# An antibody Fv against a DUF433 protein

The target was a bacterial DUF433 domain-containing protein.

Target sequence: MTLDRITSDPNRMNGQPCIRHLRLTVRRVLELIATYPDRQELFQEFPELEEEDLQQALIFASSYLDDYIMELPKSNETAA

Starting antibody Fv: VH: QVQLQESGPGLVAPSQSLSITCTVSGFSLTSSLVNWVRQPPGKGLEWLGMIDGSGIIEYNSALKSRLSISKDNSKSQVFLKMNSLHTDDTARYYCARDPFISIDYWGQGTTVTVSS VL: DIVLTQSPASLSASVGETVTITCRASGNINYLLAWYQQKQGKSPQLLVYYAGRLADGVPSRFSGSGSGTQYSLKINSLQPDDFGSYYCQHDYDTFTFGGGTKLEIK

Modelled complex:
Amino acid sequence: MTLDRITSDPNRMNGQPCIRHLRLTVRRVLELIATYPDRQELFQEFPELEEEDLQQALIFASSYLDDYIMELPKSNETAA
Amino acid sequence: QVQLQESGPGLVAPSQSLSITCTVSGFSLTSSLVNWVRQPPGKGLEWLGMIDGSGIIEYNSALKSRLSISKDNSKSQVFLKMNSLHTDDTARYYCARDPFISIDYWGQGTTVTVSS
Amino acid sequence: DIVLTQSPASLSASVGETVTITCRASGNINYLLAWYQQKQGKSPQLLVYYAGRLADGVPSRFSGSGSGTQYSLKINSLQPDDFGSYYCQHDYDTFTFGGGTKLEIK
Repeated sequence: MTLDRITSDPNRMNGQPCIRHLRLTVRRVLELIATYPDRQELFQEFPELEEEDLQQALIFASSYLDDYIMELPKSNETAA
Repeated sequence: QVQLQESGPGLVAPSQSLSITCTVSGFSLTSSLVNWVRQPPGKGLEWLGMIDGSGIIEYNSALKSRLSISKDNSKSQVFLKMNSLHTDDTARYYCARDPFISIDYWGQGTTVTVSS
Repeated sequence: DIVLTQSPASLSASVGETVTITCRASGNINYLLAWYQQKQGKSPQLLVYYAGRLADGVPSRFSGSGSGTQYSLKINSLQPDDFGSYYCQHDYDTFTFGGGTKLEIK
């Protein structure tokens, strides 16, 4: 799949990957997906977003988890 | 009820610095981008720079060497500093919220006059 | 950087007339254009975003349109409260305002 909705410009948003030509980073889109689990509510709140923006943000971010073994930080919640 | 309010020095001498504080309410500075915009008397709007929710800062390239933007999320305040003032920097200065495509809320602005 | 050219720079019109203000971009900004109204002595206020979407509370006699490099704001049936300055704006590459259009009511 071509990620034609992901942009990177070293002079914009510290070179972080963004959605199209918005000042909207991929990281922020992932936060919105987590905050708005209902897609219809997300698109009502952010009507400039499109389903393919979200899909490409997720695919882009997932490529950074491939082939990594991570040690998760310890949490007080795991002790309970 | 999103609100932004600018507070600045009013009158400043040339070659000095100005500092303006934008105090916001009704939203979190961690979730929204704030723009700084100025308007000289009788003239159009000029973008100065922005700080986003995560702390990324960008400046108008023509003014970058004289500008500094910062914020304090816990106090709900955004700060603008401009050094080496000229009389041409006389303007009304605005802070404005931008959810990421357009400015949806503007402060009332504060007038800064640069004069000896 | 993509610059915005507004025309006309000023215009006068009577109450009840329809006026159109234009904003031309030096490159494609793909509908990412906003319009602001600034009444004398007041802060700007958002009228239109994404080329044609009305901001909350904006009367339907305002409409935005356009694509690519050519955009316009139309005001049907002018009211006395519509006088002031109008600015287009994009942030496709660099945050940029148009030069403004001053609308005077006869």

Every structure here is a computed model of the antibody on its target, and every binding outcome is a prediction, not a measurement.

## The light-chain loops and CDR-H1

The first round made L:Tyr92→Leu in CDR-L3. (H: and L: mark the heavy and light chains, each numbered sequentially; target residues have no prefix.) The tyrosine had rested against His21 and hydrogen-bonded to it. Computed binding went down, and the starting design remained the incumbent, the best so far. Leucine touched His21 and Leu22 but had no hydroxyl to bond with, which probably mattered more than the added nonpolar contact.

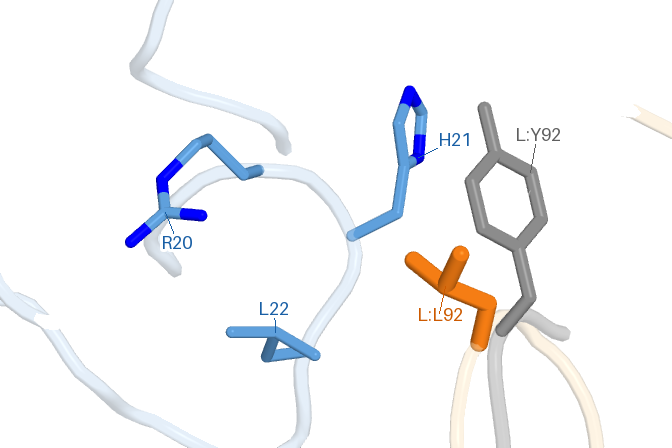
L:Tyr92→Leu beside Arg20, His21 and Leu22, with the old side chain in gray, the new one in orange and target residues in blue. These views use one predicted model apiece and draw its polar contacts as dashes; a bond that most other predictions lack is treated as absent in the text.

Round 2 combined H:Ser31→Val, H:Phe100→Tyr and L:Tyr50→Gln. The serine's backbone had bonded to Arg28, the phenylalanine had lain against Leu24, Phe46 and Glu48, and the tyrosine had grazed Arg20 and Glu50. The variant scored far below the incumbent. It could not be placed reliably on the target, so no contacts showed which mutation was responsible.

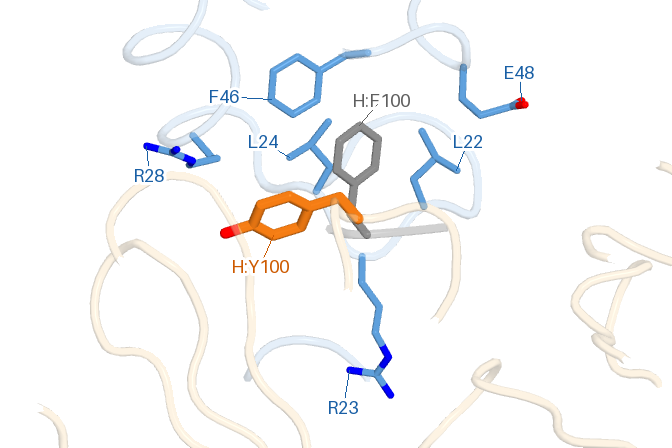
H:Phe100→Tyr near Leu24, Phe46 and Glu48.

Round 3 tried H:Ser31→Pro, H:Met50→Ile and L:Asp91→Gln. Alongside the serine's bond to Arg28, the methionine had brushed Met13 and Arg23, and the aspartate had formed salt bridges with Arg12 and Arg23. Predicted binding was greatly reduced. Again the modeled complex was uncertain, leaving a stiffened loop or the lost charge as untested explanations.

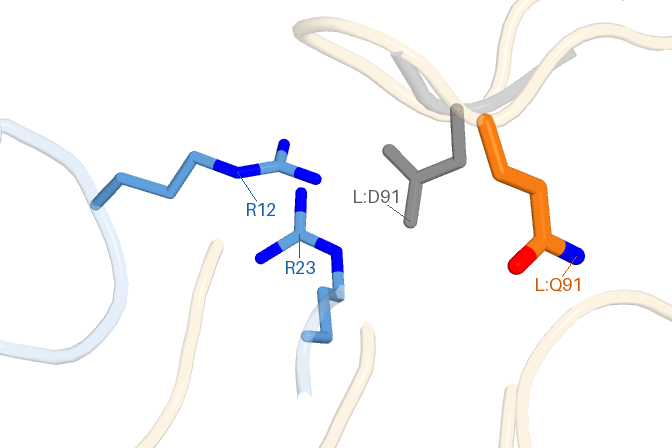
L:Asp91→Gln with Arg12 and Arg23, the variant superimposed on the earlier pose.

In round 4, L:Asn30→Tyr replaced a CDR-L1 residue that had no consistent target contact. It ranked worse. The new ring reached His21, but the bond between H:Ser31 and Arg28 disappeared, suggesting that accommodating it disturbed the fit elsewhere.

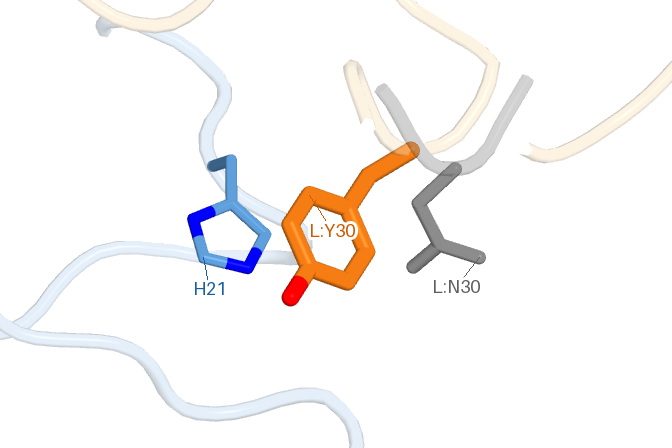
L:Asn30→Tyr beside His21, with the old antibody superimposed on the new pose.

Round 5 made H:Leu33→Glu, where the leucine had leaned on Arg23. The variant was predicted to bind far worse, and no dependable complex emerged. An acid near an arginine looks attractive, but burying a charge strips away its water, and the geometry here may not have repaid that cost.

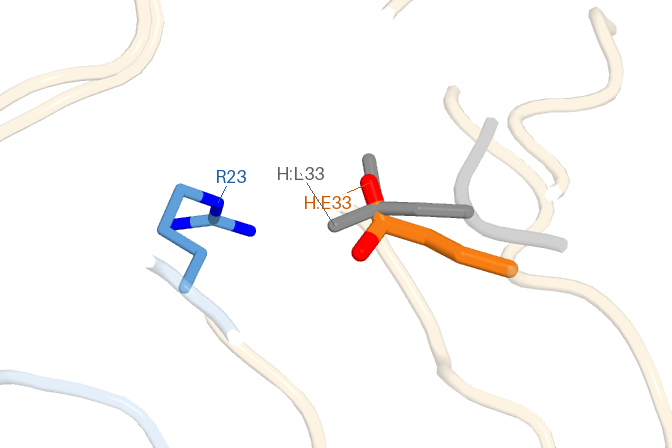
H:Leu33→Glu beside Arg23.

## CDR-H3 and the surrounding loops

Round 6 brought together H:Ser32→Phe, H:Phe100→Ile and L:Asp91→Gly. The serine had made no lasting contact, the phenylalanine had covered Leu24, Phe46 and Glu48, and the aspartate had paired with Arg12 and Arg23. This design scored above the starting one and became the incumbent, carrying all three mutations forward.

H:Phe32 and H:Pro99 now met Phe46, while H:Ile100 kept its predecessor's partners and added Leu49. L:Gly91 only skimmed His21 and Leu22. Fuller coverage of the nonpolar patch plausibly outweighed the lost salt bridges, though no single mutation could be credited. The aspartate was evidently dispensable in this setting, a reason not to blame round 3 on its charge alone.

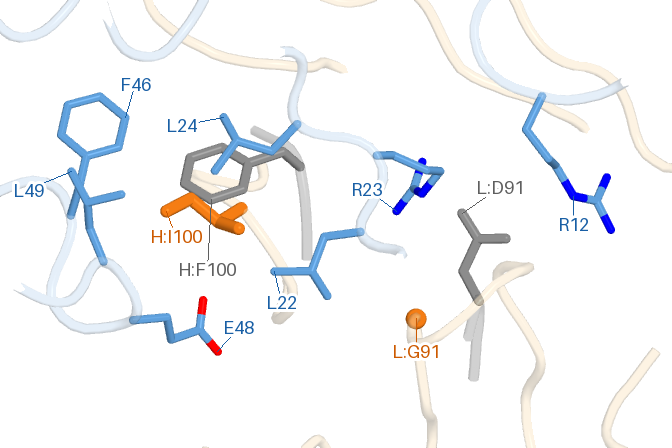
H:Phe100→Ile and L:Asp91→Gly with Arg12, Arg23, Leu24, Phe46, Glu48 and Leu49.

Round 7 replaced three acids through H:Asp52→Ser, H:Asp98→Gln and L:Asp93→Arg. The first had lightly touched Met13 and Arg28, the second had a salt bridge to Arg23, and the third bonded to Arg12 through its own backbone. Computed binding went down sharply, with no trustworthy arrangement to inspect. The shift toward positive charge may have suited this arginine-rich surface poorly.

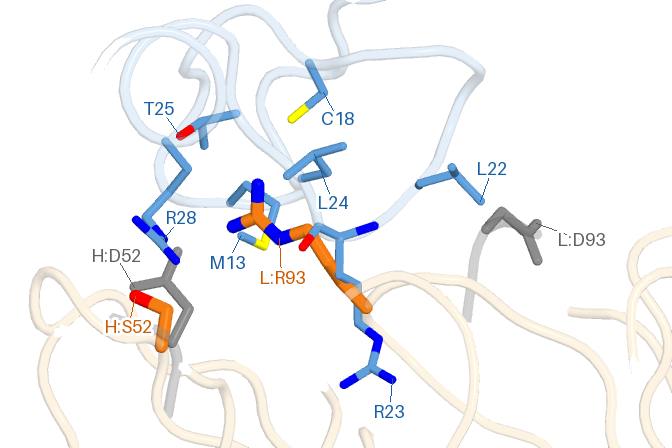
L:Asp93→Arg and H:Asp52→Ser with Met13, Arg23 and Arg28, the variant overlaid on the earlier pose.

Round 8 made H:Ile101→Asn. The isoleucine had contacted Leu22 and Glu48, and its backbone had bonded to the latter. Predicted binding was improved, and this variant took over as the incumbent. Asparagine kept the Leu22 contact and gave Glu48 a side-chain hydrogen bond; an amide is probably a better neighbor for a carboxylate than a hydrocarbon is. Bonds also appeared from H:Ser54 to Glu31 and from L:Tyr92 and L:Asp93 to His21.

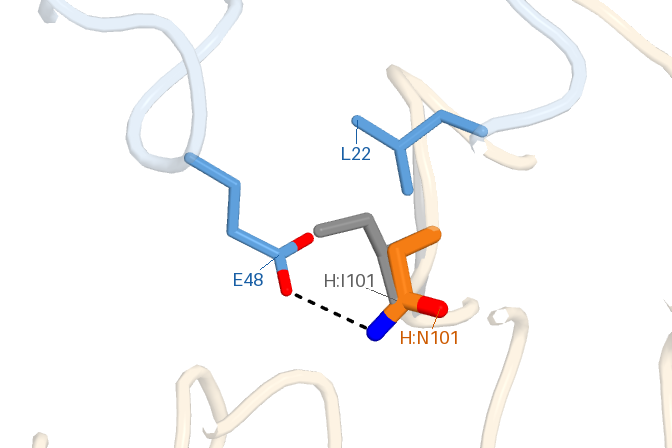
H:Ile101→Asn with Leu22 and Glu48.

## Around Met13 and Arg23

Round 9 tested H:Ile56→Leu in CDR-H2, where the isoleucine had sat against Met13 and Asn14. The variant ranked worse than the incumbent. Leucine kept Met13 but exchanged Asn14 for Gln16, and H:Asn101 and H:Ser102 each lost a bond to Glu48. Merely moving a side-chain branch seems to have altered the fit across the interface.

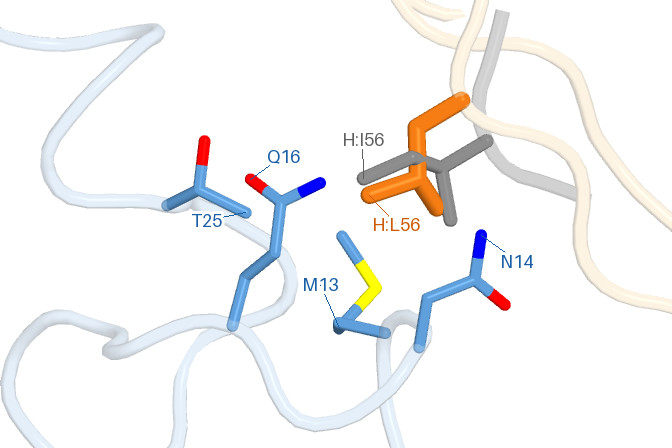
H:Ile56→Leu among Met13, Asn14, Gln16 and Thr25.

Round 10 combined H:Ser102→Ala, L:Thr94→Pro and L:Phe95→Ile. The serine had held Glu48 through both backbone and side chain, the threonine had grazed Arg12, and the phenylalanine had pressed against Arg23. The design scored far below the incumbent. Alanine made no stable contact, while proline brushed Arg23 and isoleucine stayed against it. Losing the Glu48 bonds was a likely contributor, although the CDR-L3 changes could have shared the blame.

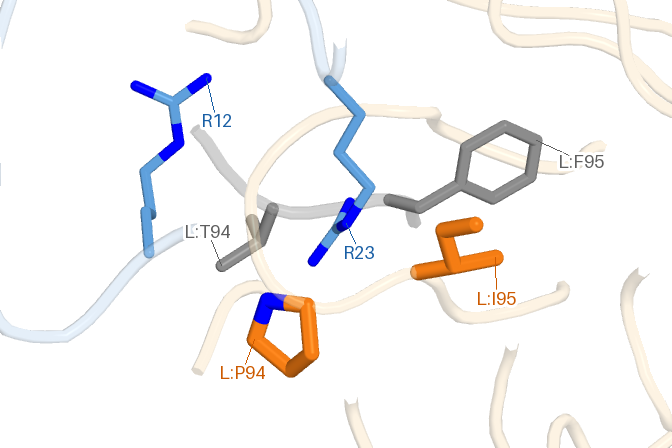
L:Thr94→Pro and L:Phe95→Ile with Arg12 and Arg23.

In round 11 the mutations were H:Leu33→Ile, H:Ile56→Tyr and L:Tyr92→Phe. The leucine by now only skimmed Arg23, the isoleucine contacted Met13 and Asn14, and the tyrosine bonded to His21. Predicted binding was strongly reduced. Each replacement kept the same neighbors, but the His21 bond vanished and H:Met50 came away from Met13 and Arg23. The missing hydroxyl echoed round 1, and extra bulk at H:56 may have added to the cost.

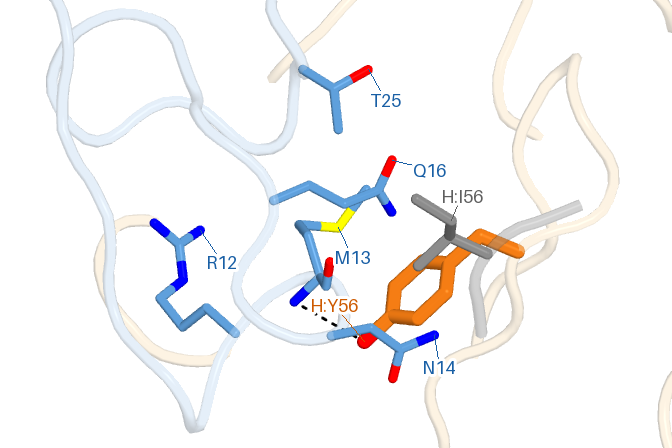
H:Ile56→Tyr near Met13, Asn14 and Gln16.

Round 12 made H:Glu58→Asp. The glutamate had lain against Met13 and bonded to its backbone. The variant ranked far worse. Aspartate preserved the bond and touched Arg12, but H:Phe32 left Phe46 and H:Met50 left Arg23. Keeping that bond with a side chain one carbon shorter may have pulled other contacts out of position.

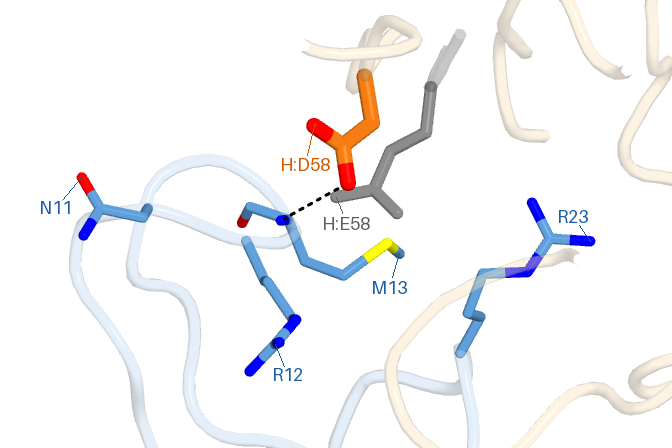
H:Glu58→Asp with Asn11, Arg12, Met13 and Arg23.

Round 13 lengthened an acid with H:Asp98→Glu. In this incumbent, the aspartate no longer had a persistent target contact. Computed binding went down steeply. Glutamate formed a salt bridge with Arg23, but H:Met50 lost that same arginine and H:Asn101 lost its bond to Glu48. The new ion pair apparently came at the expense of more useful interactions.

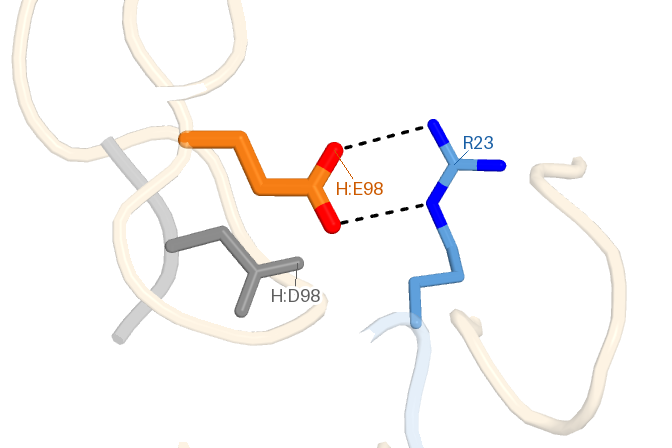
H:Asp98→Glu beside Arg23.

## The heavy-chain loops near Arg28 and Phe46

Round 14 introduced H:Phe32→Ile, H:Asp98→Asn and H:Pro99→Lys. The phenylalanine and proline had both rested on Phe46, while the aspartate had no regular partner on the target. The design was predicted to bind far worse. The antibody shifted, with lysine bridging to Glu45 and the isoleucine and asparagine only grazing Arg28 and Arg23, respectively. The salt bridge was probably poor compensation for giving up both Phe46 contacts.

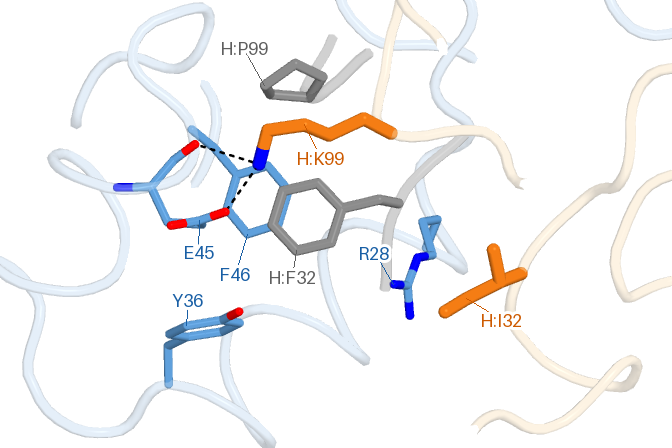
H:Pro99→Lys and H:Phe32→Ile with Arg28, Tyr36, Glu45 and Phe46.

Round 15 tried H:Ser31→Met, at the residue whose backbone bonded to Arg28. Predicted binding was essentially unchanged, and the incumbent stayed. Methionine retained the bond, which needs no particular side chain, and reached Leu32 and Thr35. Those gains may have been balanced by the loss of the bond from H:Ser54 to Glu31.

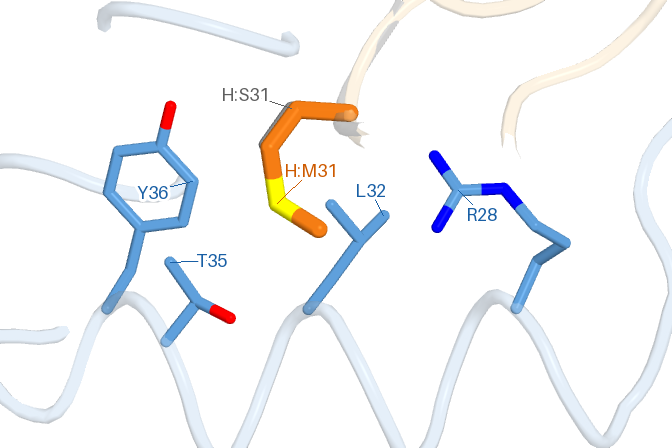
H:Ser31→Met with Arg28, Leu32, Thr35 and Tyr36.

In round 16, H:Phe32→Asn changed only the ring that lay against Phe46. It scored far below the incumbent. Asparagine found no lasting partner, and H:Pro99 lost Phe46 as well. This isolated one of the positions changed in round 6, and suggested that the ring both covered the nonpolar patch and helped seat CDR-H3.

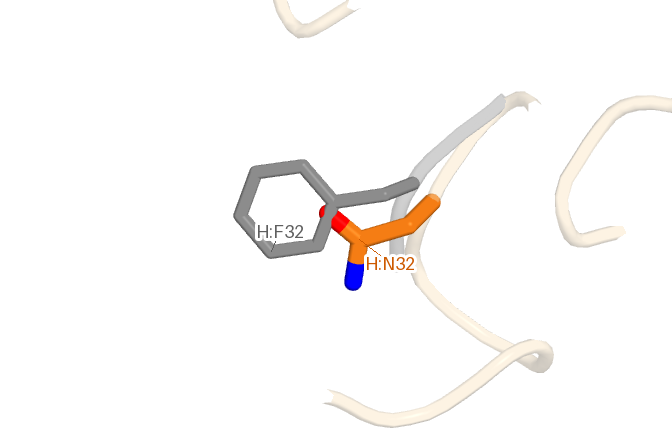
H:Phe32→Asn, with the old antibody overlaid on the new pose and no target residue near enough to draw.

Round 17 made H:Leu33→Gln, where the leucine had only light contact with Arg23. It ranked about level with the incumbent and was not kept. Glutamine lay against Arg28 and hydrogen-bonded to it, perhaps just repaying the cost of shedding water. Its tolerance hinted that charge was the trouble in round 5, although that round began from a different design.

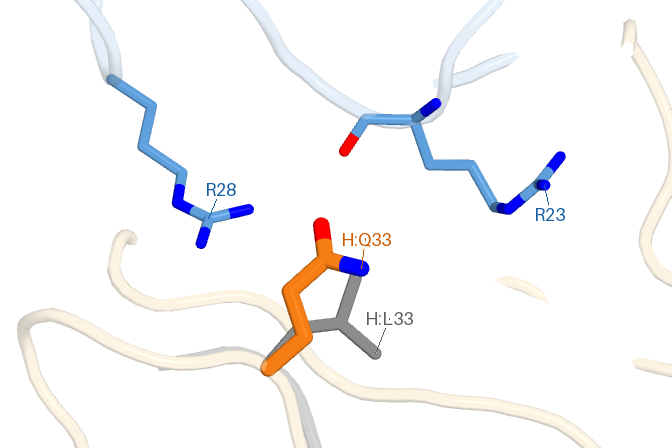
H:Leu33→Gln with Arg23 and Arg28.

Round 18 combined H:Asp52→Glu, H:Ile56→Val and L:Gly91→Pro. The aspartate had brushed Met13 and Arg28, the isoleucine had covered Met13 and Asn14, and the glycine had skimmed His21 and Leu22. Computed binding went down by a wide margin. Glutamate and valine both touched Met13, and the proline's backbone bonded to Arg23. However, valine missed Asn14 and H:Ser102 lost its backbone bond to Glu48. Either loss could have contributed, but the contacts did not single out a cause.

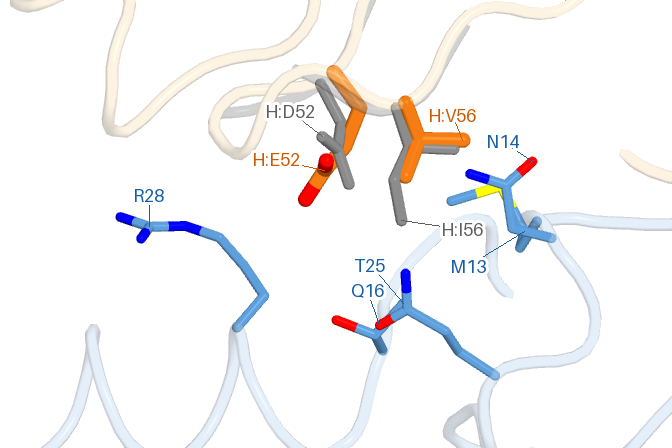
H:Ile56→Val and H:Asp52→Glu with Met13, Asn14, Gln16, Thr25 and Arg28.

## The whole interface

The best design overall was the incumbent from round 8, carrying H:Ser32→Phe, H:Phe100→Ile, H:Ile101→Asn and L:Asp91→Gly. It was predicted to bind far better than the starting antibody, and its interface was modeled with confidence.

Final sequence: VH: QVQLQESGPGLVAPSQSLSITCTVSGFSLTSFLVNWVRQPPGKGLEWLGMIDGSGIIEYNSALKSRLSISKDNSKSQVFLKMNSLHTDDTARYYCARDPINSIDYWGQGTTVTVSS VL: DIVLTQSPASLSASVGETVTITCRASGNINYLLAWYQQKQGKSPQLLVYYAGRLADGVPSRFSGSGSGTQYSLKINSLQPDDFGSYYCQHGYDTFTFGGGTKLEIK

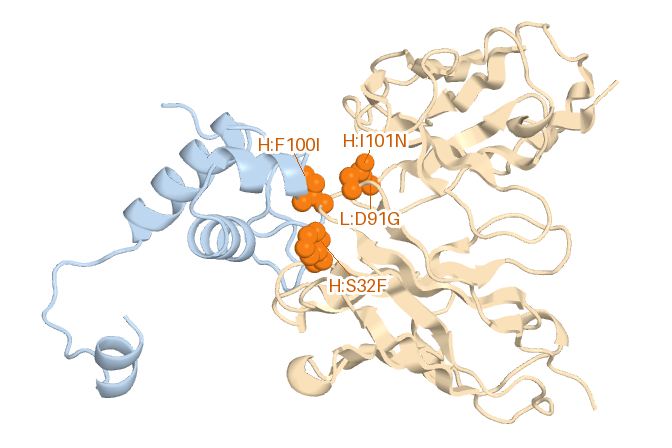
The final complex, with the target in pale blue, the antibody in pale orange and side chains that differ from the start as orange spheres.

The predictions favored nonpolar cover over Leu24, Phe46 and Leu49, supplied by an aromatic ring at H:32, proline at H:99 and isoleucine at H:100. Beside that patch, they favored small hydrogen-bond donors facing Glu48: asparagine at H:101 and serine at H:102. Single mutations supported the choices at H:32 and H:101, whereas the others were varied only in combinations.

Around Met13, they favored exact shape and reach, with isoleucine over leucine at H:56 and glutamate over aspartate at H:58. His21 was best served by tyrosine at L:92, offering both a ring and a hydroxyl. There was room for methionine at H:31 and glutamine at H:33.

The predictions argued against glutamate at H:33 or H:98, tyrosine at L:30, a small polar residue at H:32 and, less certainly, removing several acids opposite the target's arginines. Above all, they favored preserving the fit around Phe46, Glu48 and Met13 over adding a salt bridge that disturbed it.